Client: The target is a calcium-binding protein from Rhodobacterales: MYGGAGNDLLRGGLGGSATDILYGGTGEDTLYGGDGADILYGVDGDDTLYMRGQDRVTGGDGEDDFKTDGWYDTNSVLLKTGNDDFATIEDFSSNGNKSDFLIVEVPSNAAGTFTLATVESPVGSGVYDVQLIKDGSETTVVAKVTNGGADLRVGDNLRIVKI

The starting nanobody, numbered sequentially, is: QVQLQESGGGLVQAGGSLRLSCAASGNIFSYFLVGWYRQAPGKERELVAGIFSDDGTKYADSVKGRFTISRDNAKNTVYLQMNSLKPEDTAVYYCAVRELWDRDTGKPRKYWGQGTQVTVSS

Structure prediction before any mutation:
């Protein structure tokens, strides 16, 4: 699926096990992976990539937003486990015109406190787990970053947004 | 659409200081990020400094310790205090406000001011 030029909206298929491949192209594009293990390429421009379970995402050039949601419901009940329910970001950057954000969305009315942490796993690998932590103790991996994870800074380019 | 107007640019000697202002036509403190970008000739526009809606700040590595962003919510104004200026800081500086993309509205992520030139002579 190709967006081409312009600000495009691309949606992957629902309910299928088939891998969708989405290319934003140039411009400020919005890509939804949908269910399944999809492959998202923002390419050029400032893109928004909505990531779901086992998606593999590459922002490309520009200031890209990597967004993940659906971890907690409005009653603060965990909806996903951390095993294979998270996406992998393959190029996170905070340098120059590639100042990316990783956004973890939680419901605005969910009870409790939510914080984020990063853990290099394994140590020295350059691969980082992004953890969502409820009430200081309930920890869930919500994303993995295989390149550029050392640039993640909680409260800077790695943030919780309440929706 | 919010309107943004920059002021305070100009010519300054290396080591000098400038203060940029960005006056907004409406409430800008609820945006995800309000801040300053710059574009030097032949280069892509880059984020210099920003204030998040929760008052957190973000700075490019090249300006940390030299530039300070602040805002006055009552005046809908954002400021960039630029100290210890270097020739490499020469650029057009743009005020910008940024939303997170809302999946339901399709609205653009960023709104830009007109820009103000900053020139740092050696």
């Amino acid at each position: 699926m190709y967006g081409g030029a312009g600000n495009d909206l691309l949606r992957g298929g629902l309910g299928g096990s088939a891998t969708d491949i989405l290319y934003g192209g140039t411009g400020e594009d919005t890509l939804y992976g949908g269910d399944g293990a999809d492959i998202l390429y923002g390419v050029d421009g400032d893109d928004t990539l909505y990531m779901r379970g086992q998606d593999r995402v590459t922002g490309g050039d520009g200031e890209d937003d990597f967004k993940t949601d659906g971890w907690y419901d409005t009653n603060s009940v965990l909806l996903k486990t951390g095993n294979d329910d998270f996406a992998t970001i393959e190029d996170f950057s905070s340098n120059g015109n590639k100042s990316d954000f990783l956004i973890v969305e939680v419901p605005s009315n969910a009870a409790g406190t939510f914080t984020l942490a990063t853990v290099e796993s394994p140590v020295g690998s350059g691969v980082y787990d992004v953890q969502l932590i409820k009430d200081g103790s309930e920890t869930t991996v919500v994303a993995k970053v295989t390149n550029g994870g050392a640039d993640l800074r909680v409260g800077d380019n790695l943030r919780i947004v309440k929706i | 659409q919010v309107q943004l107007q920059e002021s305070g640019g100009g010519l300054v000697q290396a080591g000098g200081s400038l203060r940029l202002s960005c006056a907004a036509s409406g409430n800008i403190f609820s945006y995800f990020l309000v801040g300053w970008y710059r574009q030097a000739p032949g280069k892509e526009r880059e984020l210099v400094a920003g204030i998040f809606s929760d008052d957190g700040t973000k700075y490019a590595d090249s300006v940390k310790g030299r530039f300070t962003i602040s805002r006055d919510n009552a005046k809908n104004t954002v400021y960039l205090q630029m100290n210890s200026l270097k020739p490499e800081d020469t650029a057009v500086y743009y005020c910008a406000v940024r939303e997170l993309w809302d999946r339901d509205t399709g609205k653009p992520r960023k709104y830009w001011g007109q820009g103000t030139q900053v020139t740092v002579s050696s």

Consultant: All structures and binding effects here are computed rather than measured, and may be mistaken.

Client: What happens with tryptophan in place of both Phe32 and Phe52, and isoleucine in place of Arg103?

Consultant: The variant severely underperforms the starting design, our reference, in silico, with no reliable binding pose. Phe32 in CDR1 and Phe52 in CDR2 rest against target Phe101 and Arg159, where larger rings may not fit. Isoleucine also cannot keep the salt bridges from CDR3's Arg103 to target Asp69 and Glu105.

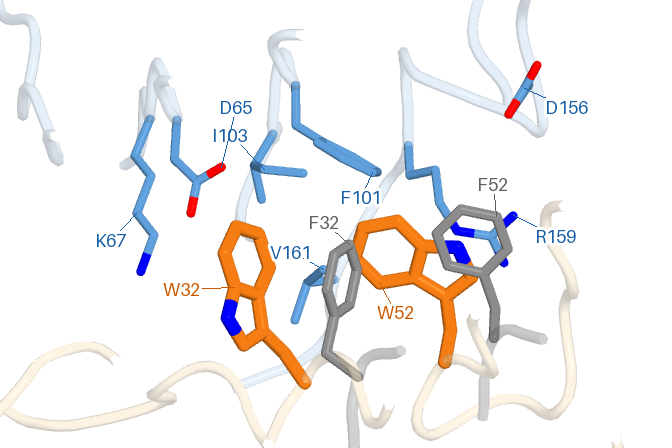
Tryptophans at 32 and 52 near target Phe101 and Arg159, with old side chains gray, new ones orange and target residues blue. Each close-up shows one of several predicted models, with close polar atoms joined by dashes; the text follows the consensus of the predictions, so the two can differ.

Client: And asparagine in place of Leu100, with lysine in place of Arg109?

Consultant: Predicted binding is about unchanged, so the reference stays. In CDR3, Asn100 trades hydrophobic contact with target Ile103 for hydrogen bonds to target Lys67. Lys109 keeps the salt bridge to target Asp65 but bonds to less of the nearby backbone, and the binder's Trp101 loses its backbone hydrogen bonds. Gains and losses may cancel.

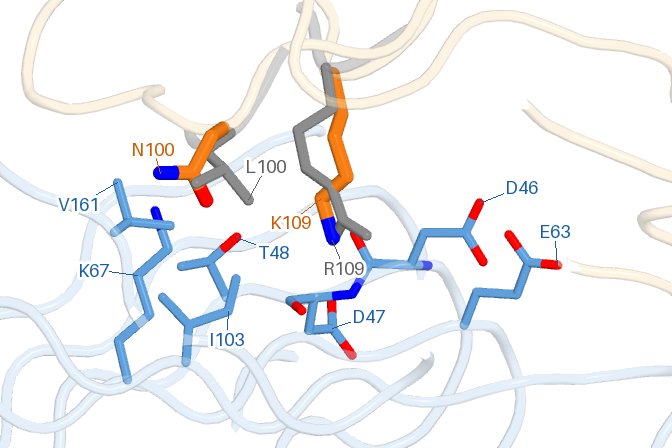
Asn100 and Lys109 near target Lys67 and Asp46.

Client: What about tyrosine in place of Phe32, phenylalanine in place of Lys58 and glutamate in place of Arg109?

Consultant: This is predicted to weaken binding greatly, leaving no dependable pose. Lys58 in CDR2 pairs with target Asp156, and Arg109 with target Asp65. The variant removes both positive charges and puts an acid among acids, a plausible cost whatever tyrosine does.

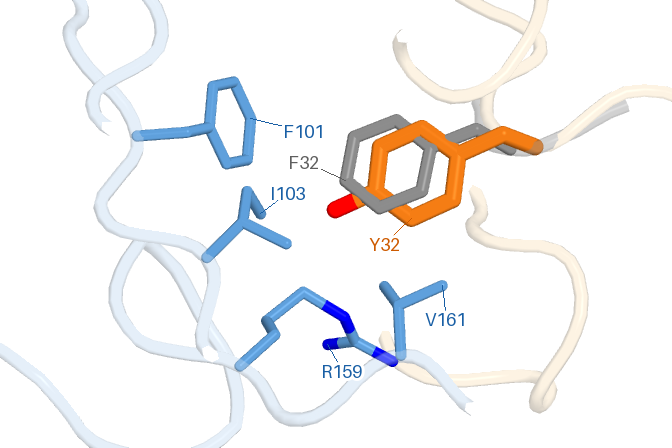
Tyr32 overlaid on the reference pose, near target Phe101 and Ile103.

Client: Serine in place of Asp54, with lysine in place of Arg109?

Consultant: This variant outperforms in silico and becomes the reference. Position 54 in CDR2 gives up a salt bridge to target Arg159 and hydrogen-bonds instead to target Asp156 and the Gly155 backbone. A neutral hydroxyl may suit that acidic loop better. Lys109 still pairs with target Asp65, while framework Leu47 gains a backbone hydrogen bond to target Asn97. Neither change can take sole credit.

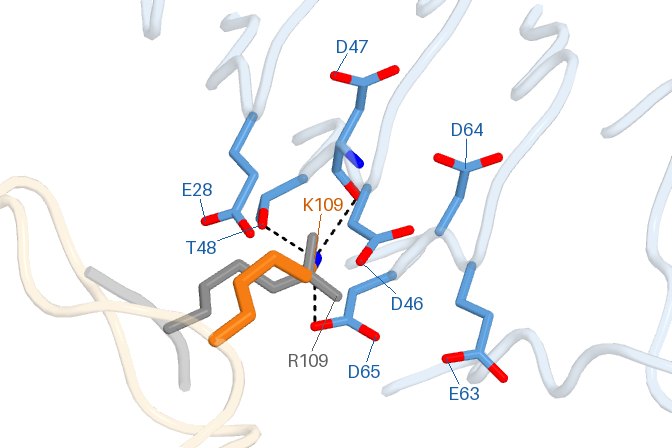
Lys109 near target Asp46, Asp47 and Asp65.

Client: Threonine in place of both Phe52 and Arg98, and tryptophan in place of Asp102?

Consultant: Binding is predicted to weaken sharply, and the pose becomes uncertain. Arg98 in CDR3 forms salt bridges with target Glu63 and Asp65, and both it and Phe52 lie against target Phe101. Short threonines probably cannot fill those roles. Asp102 has no consistent contact to lose.

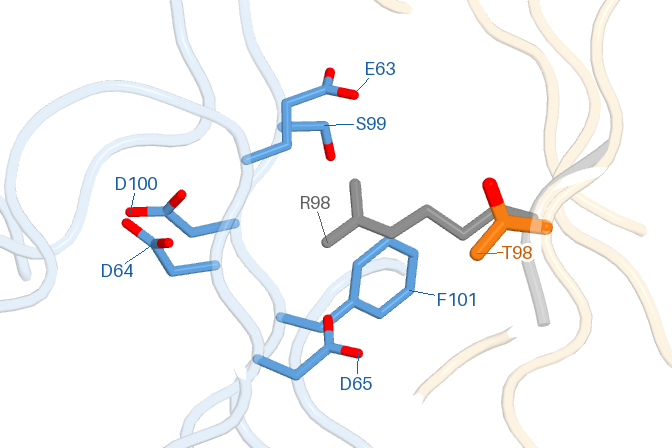
Thr98 overlaid on the reference pose, near target Glu63, Asp65 and Phe101.

Client: Suppose it is threonine in place of Phe52 and histidine in place of Tyr59?

Consultant: That underperforms badly in silico, with no trustworthy pose. Tyr59 in CDR2 only grazes target Gly96, whereas Phe52 covers target Phe101, Asp156 and Asn157. Losing that ring is the likelier cause, though position 59 could affect the nanobody's fold.

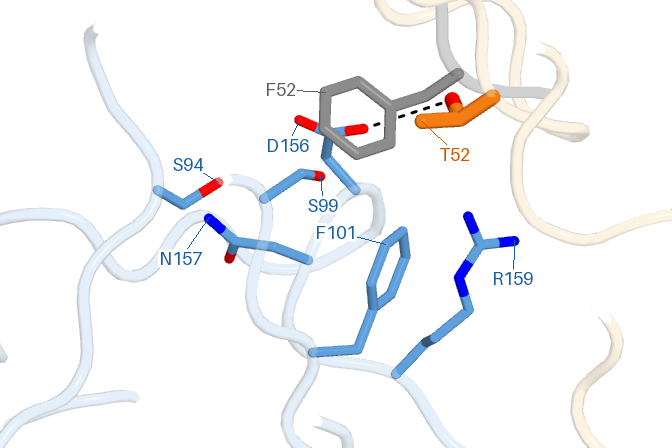
Thr52 near target Phe101, Asp156 and Asn157.

Client: Tyrosine in place of Leu33, and valine in place of Leu100?

Consultant: These changes are predicted to weaken binding. Tyr33 in CDR1 keeps leucine's contact with target Phe101. The shorter Val100, however, loses target Phe101 and Ile103 and merely brushes Val161, suggesting that reach across this hydrophobic patch matters.

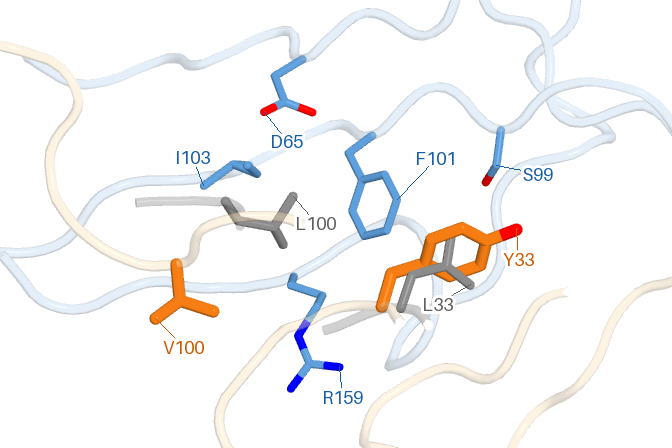
Tyr33 and Val100 near target Phe101 and Ile103.

Client: How about tyrosine in place of Phe32, leucine in place of Phe52 and glutamate in place of Leu100?

Consultant: The variant falls far short of the reference in silico and has no convincing pose. All three original residues touch target Phe101. Adding a hydroxyl, removing a ring and introducing a charge could each disturb that hydrophobic cluster.

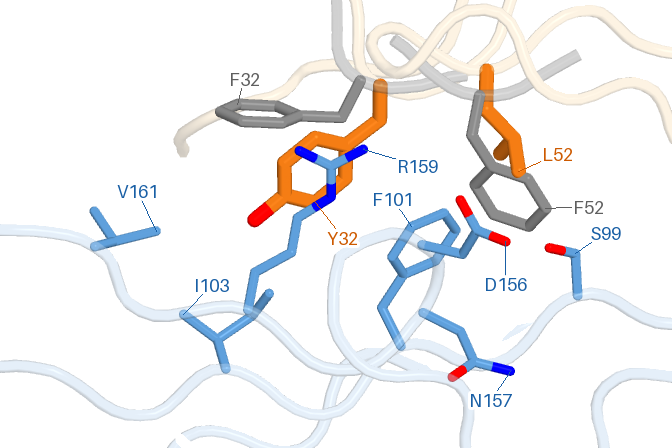
Tyr32 and Leu52 near target Phe101 and Arg159.

Client: Glutamate in place of Ser53, tryptophan in place of Arg98 and tyrosine in place of Asp104?

Consultant: A large loss of binding is predicted, with no settled pose. Tryptophan cannot reproduce Arg98's salt bridges. Also at stake are the hydrogen bond from CDR2's Ser53 to target Arg159 and the contacts of CDR3's Asp104 with target Arg11 and Tyr32.

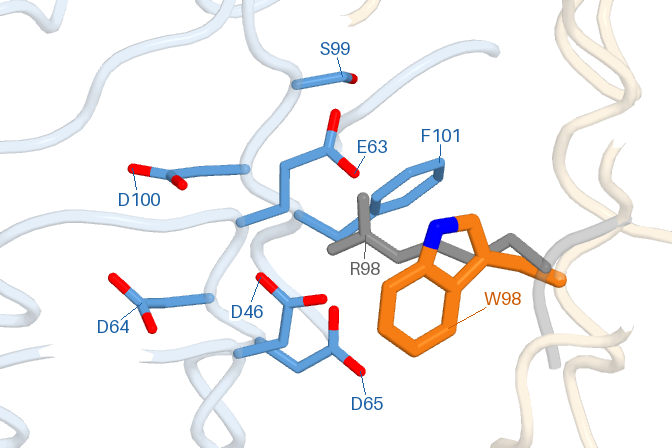
Trp98 overlaid on the reference pose, near target Glu63, Asp65 and Phe101.

Client: Tyrosine in place of Phe32, with lysine in place of Phe52?

Consultant: In silico this underperforms heavily, without a credible pose. Lysine might seem suited to target Asp156, but it offers no flat face for target Phe101 and brings positive charge near target Arg159. Tyrosine's share of the loss is unclear.

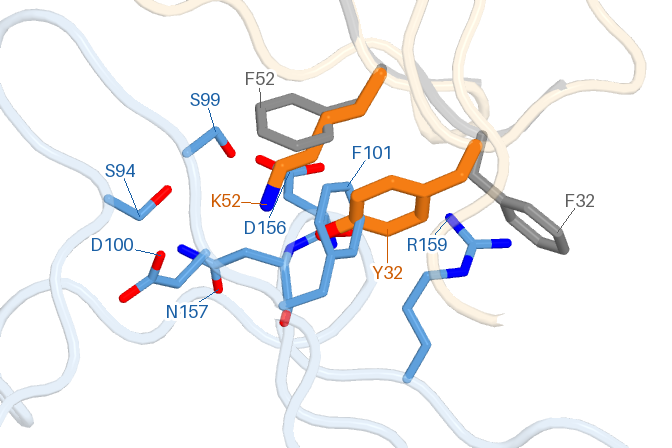
Tyr32 and Lys52 overlaid on the reference pose, near target Phe101, Asp156 and Arg159.

Client: Isoleucine in place of Phe52, and glycine in place of Arg103?

Consultant: Predicted binding is much weaker, and no pose is well supported. Isoleucine is hydrophobic, but its branched shape may fit target Phe101 poorly. Glycine removes Arg103's contacts with target Tyr50, Asp69 and Glu105 and may loosen CDR3.

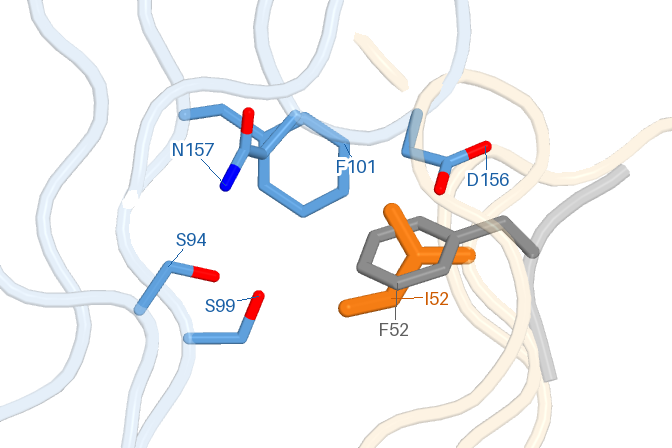
Ile52 overlaid on the reference pose, near target Phe101 and Asn157.

Client: What of histidine in place of Arg98 and asparagine in place of Lys109?

Consultant: The pair underperforms by a wide margin in silico, giving no reliable pose. Both original residues form salt bridges with target Asp65. Their shorter, largely neutral replacements probably leave this acidic patch without partners.

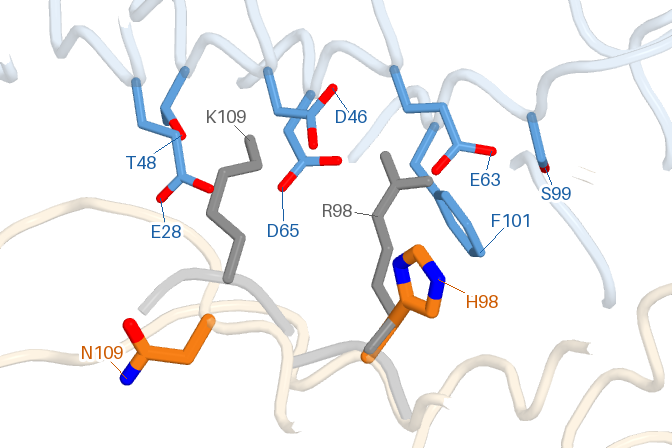
His98 and Asn109 overlaid on the reference pose, near target Glu63 and Asp65.

Client: Isoleucine in place of Leu33, and asparagine in place of Tyr59?

Consultant: They are predicted to weaken binding drastically, with the pose left in doubt. Leu33 touches target Phe101 and Tyr59 hardly meets the target, so contacts explain little of so large a loss. Altered branching or a missing ring might reshape the binder's loops.

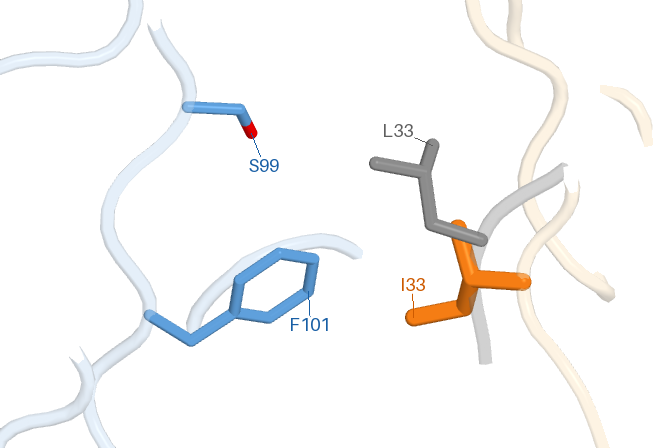
Ile33 near target Ser99 and Phe101.

Client: Isoleucine in place of Leu33 again, with aspartate in place of Ser54 and glutamine in place of Lys110?

Consultant: This strongly underperforms in silico and yields no dependable pose. Aspartate returns a negative charge beside target Asp156, and glutamine forfeits the salt bridges from CDR3's Lys110 to target Asp46 and Glu63. Ile33, shared with the previous variant, is also suspect.

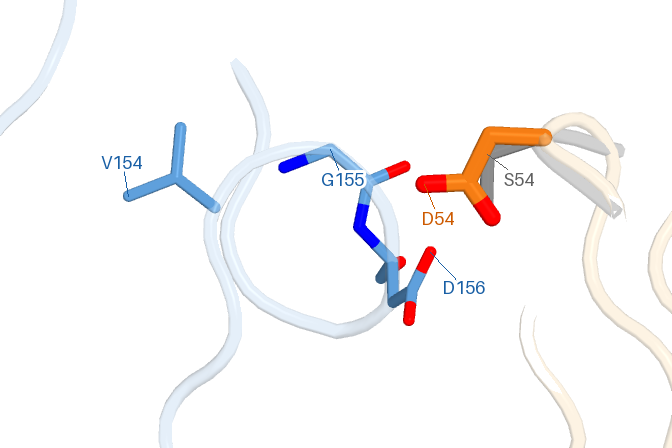
Asp54 overlaid on the reference pose, near target Gly155 and Asp156.

Client: Serine in place of Phe29, and arginine in place of Lys58?

Consultant: This is predicted to strengthen binding, and the variant becomes the reference. Position 29 in CDR1 makes no lasting contact either way. In the outgoing reference, Lys58 hydrogen-bonds to the backbone of target Ser94 and Lys98. Arg58 bonds to that of Asn95 and Lys98 and adds a salt bridge to target Asp151. Its longer, forked side chain plausibly explains the gain, though it is not tested alone.

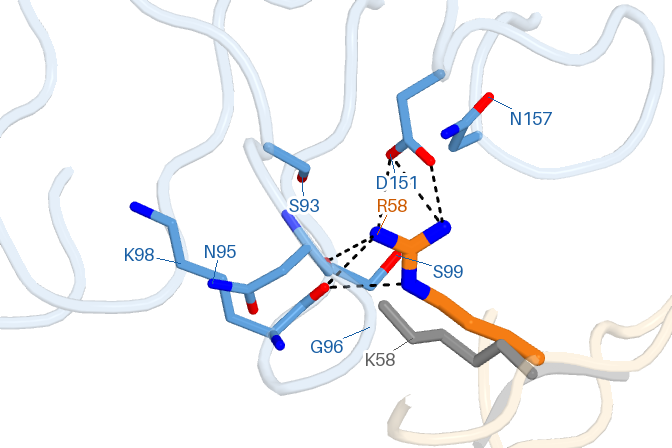
Arg58 near target Asn95, Lys98 and Asp151.

Client: Glycine in place of Asp55, phenylalanine in place of Tyr59 and threonine in place of Arg103?

Consultant: The variant outperforms in silico and takes over as the reference. Position 55 in CDR2 stays clear of the target, Phe59 still skims target Gly96, and Thr103 gives up contact with target Tyr50. Leu100 gains a backbone hydrogen bond to target Lys67, but the contacts do not clearly explain the improvement. Arg103 appears dispensable here, which points toward the aromatic changes in the earlier variants that replace it.

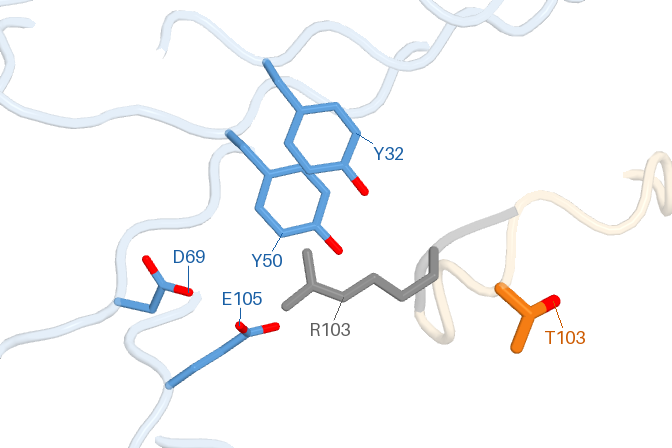
Thr103 with target Tyr32, Tyr50, Asp69 and Glu105.

Client: Which design is best overall?

Consultant: That one, which far outperforms the start in silico and has a confidently modelled interface. It carries Ser29, Ser54, Gly55, Arg58, Phe59, Thr103 and Lys109: QVQLQESGGGLVQAGGSLRLSCAASGNISSYFLVGWYRQAPGKERELVAGIFSSGGTRFADSVKGRFTISRDNAKNTVYLQMNSLKPEDTAVYYCAVRELWDTDTGKPKKYWGQGTQVTVSS

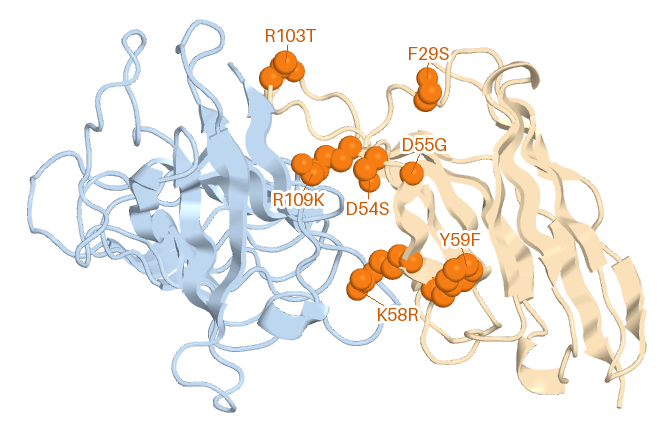
The final complex, with the target pale blue, the binder pale orange and side chains that differ from the start as orange spheres.

Client: So what does this target want from a binder?

Consultant: The predictions favor a hydrophobic cluster around target Phe101, built from the binder's Phe32, Leu33, Phe52 and Leu100. They also favor long, positive side chains at 98, 109 and 110, facing target Asp46, Glu63 and Asp65, with either lysine or arginine at 109. In CDR2, they favor serines at 53 and 54 for hydrogen bonds to target Arg159 and Asp156, and arginine at 58 to reach target Asp151. Framework Leu47, Ala60 and Asp61 add backbone hydrogen bonds to the target's Asn95 to Asn97 loop.

Positions 29, 55 and 103 can take small residues, and 59 accepts phenylalanine. The predictions argue against replacing Phe32 or Phe52, putting isoleucine at 33 or valine at 100, and removing positive charge opposite the acidic patch. Since every variant combines changes, each preference for a single position remains an inference.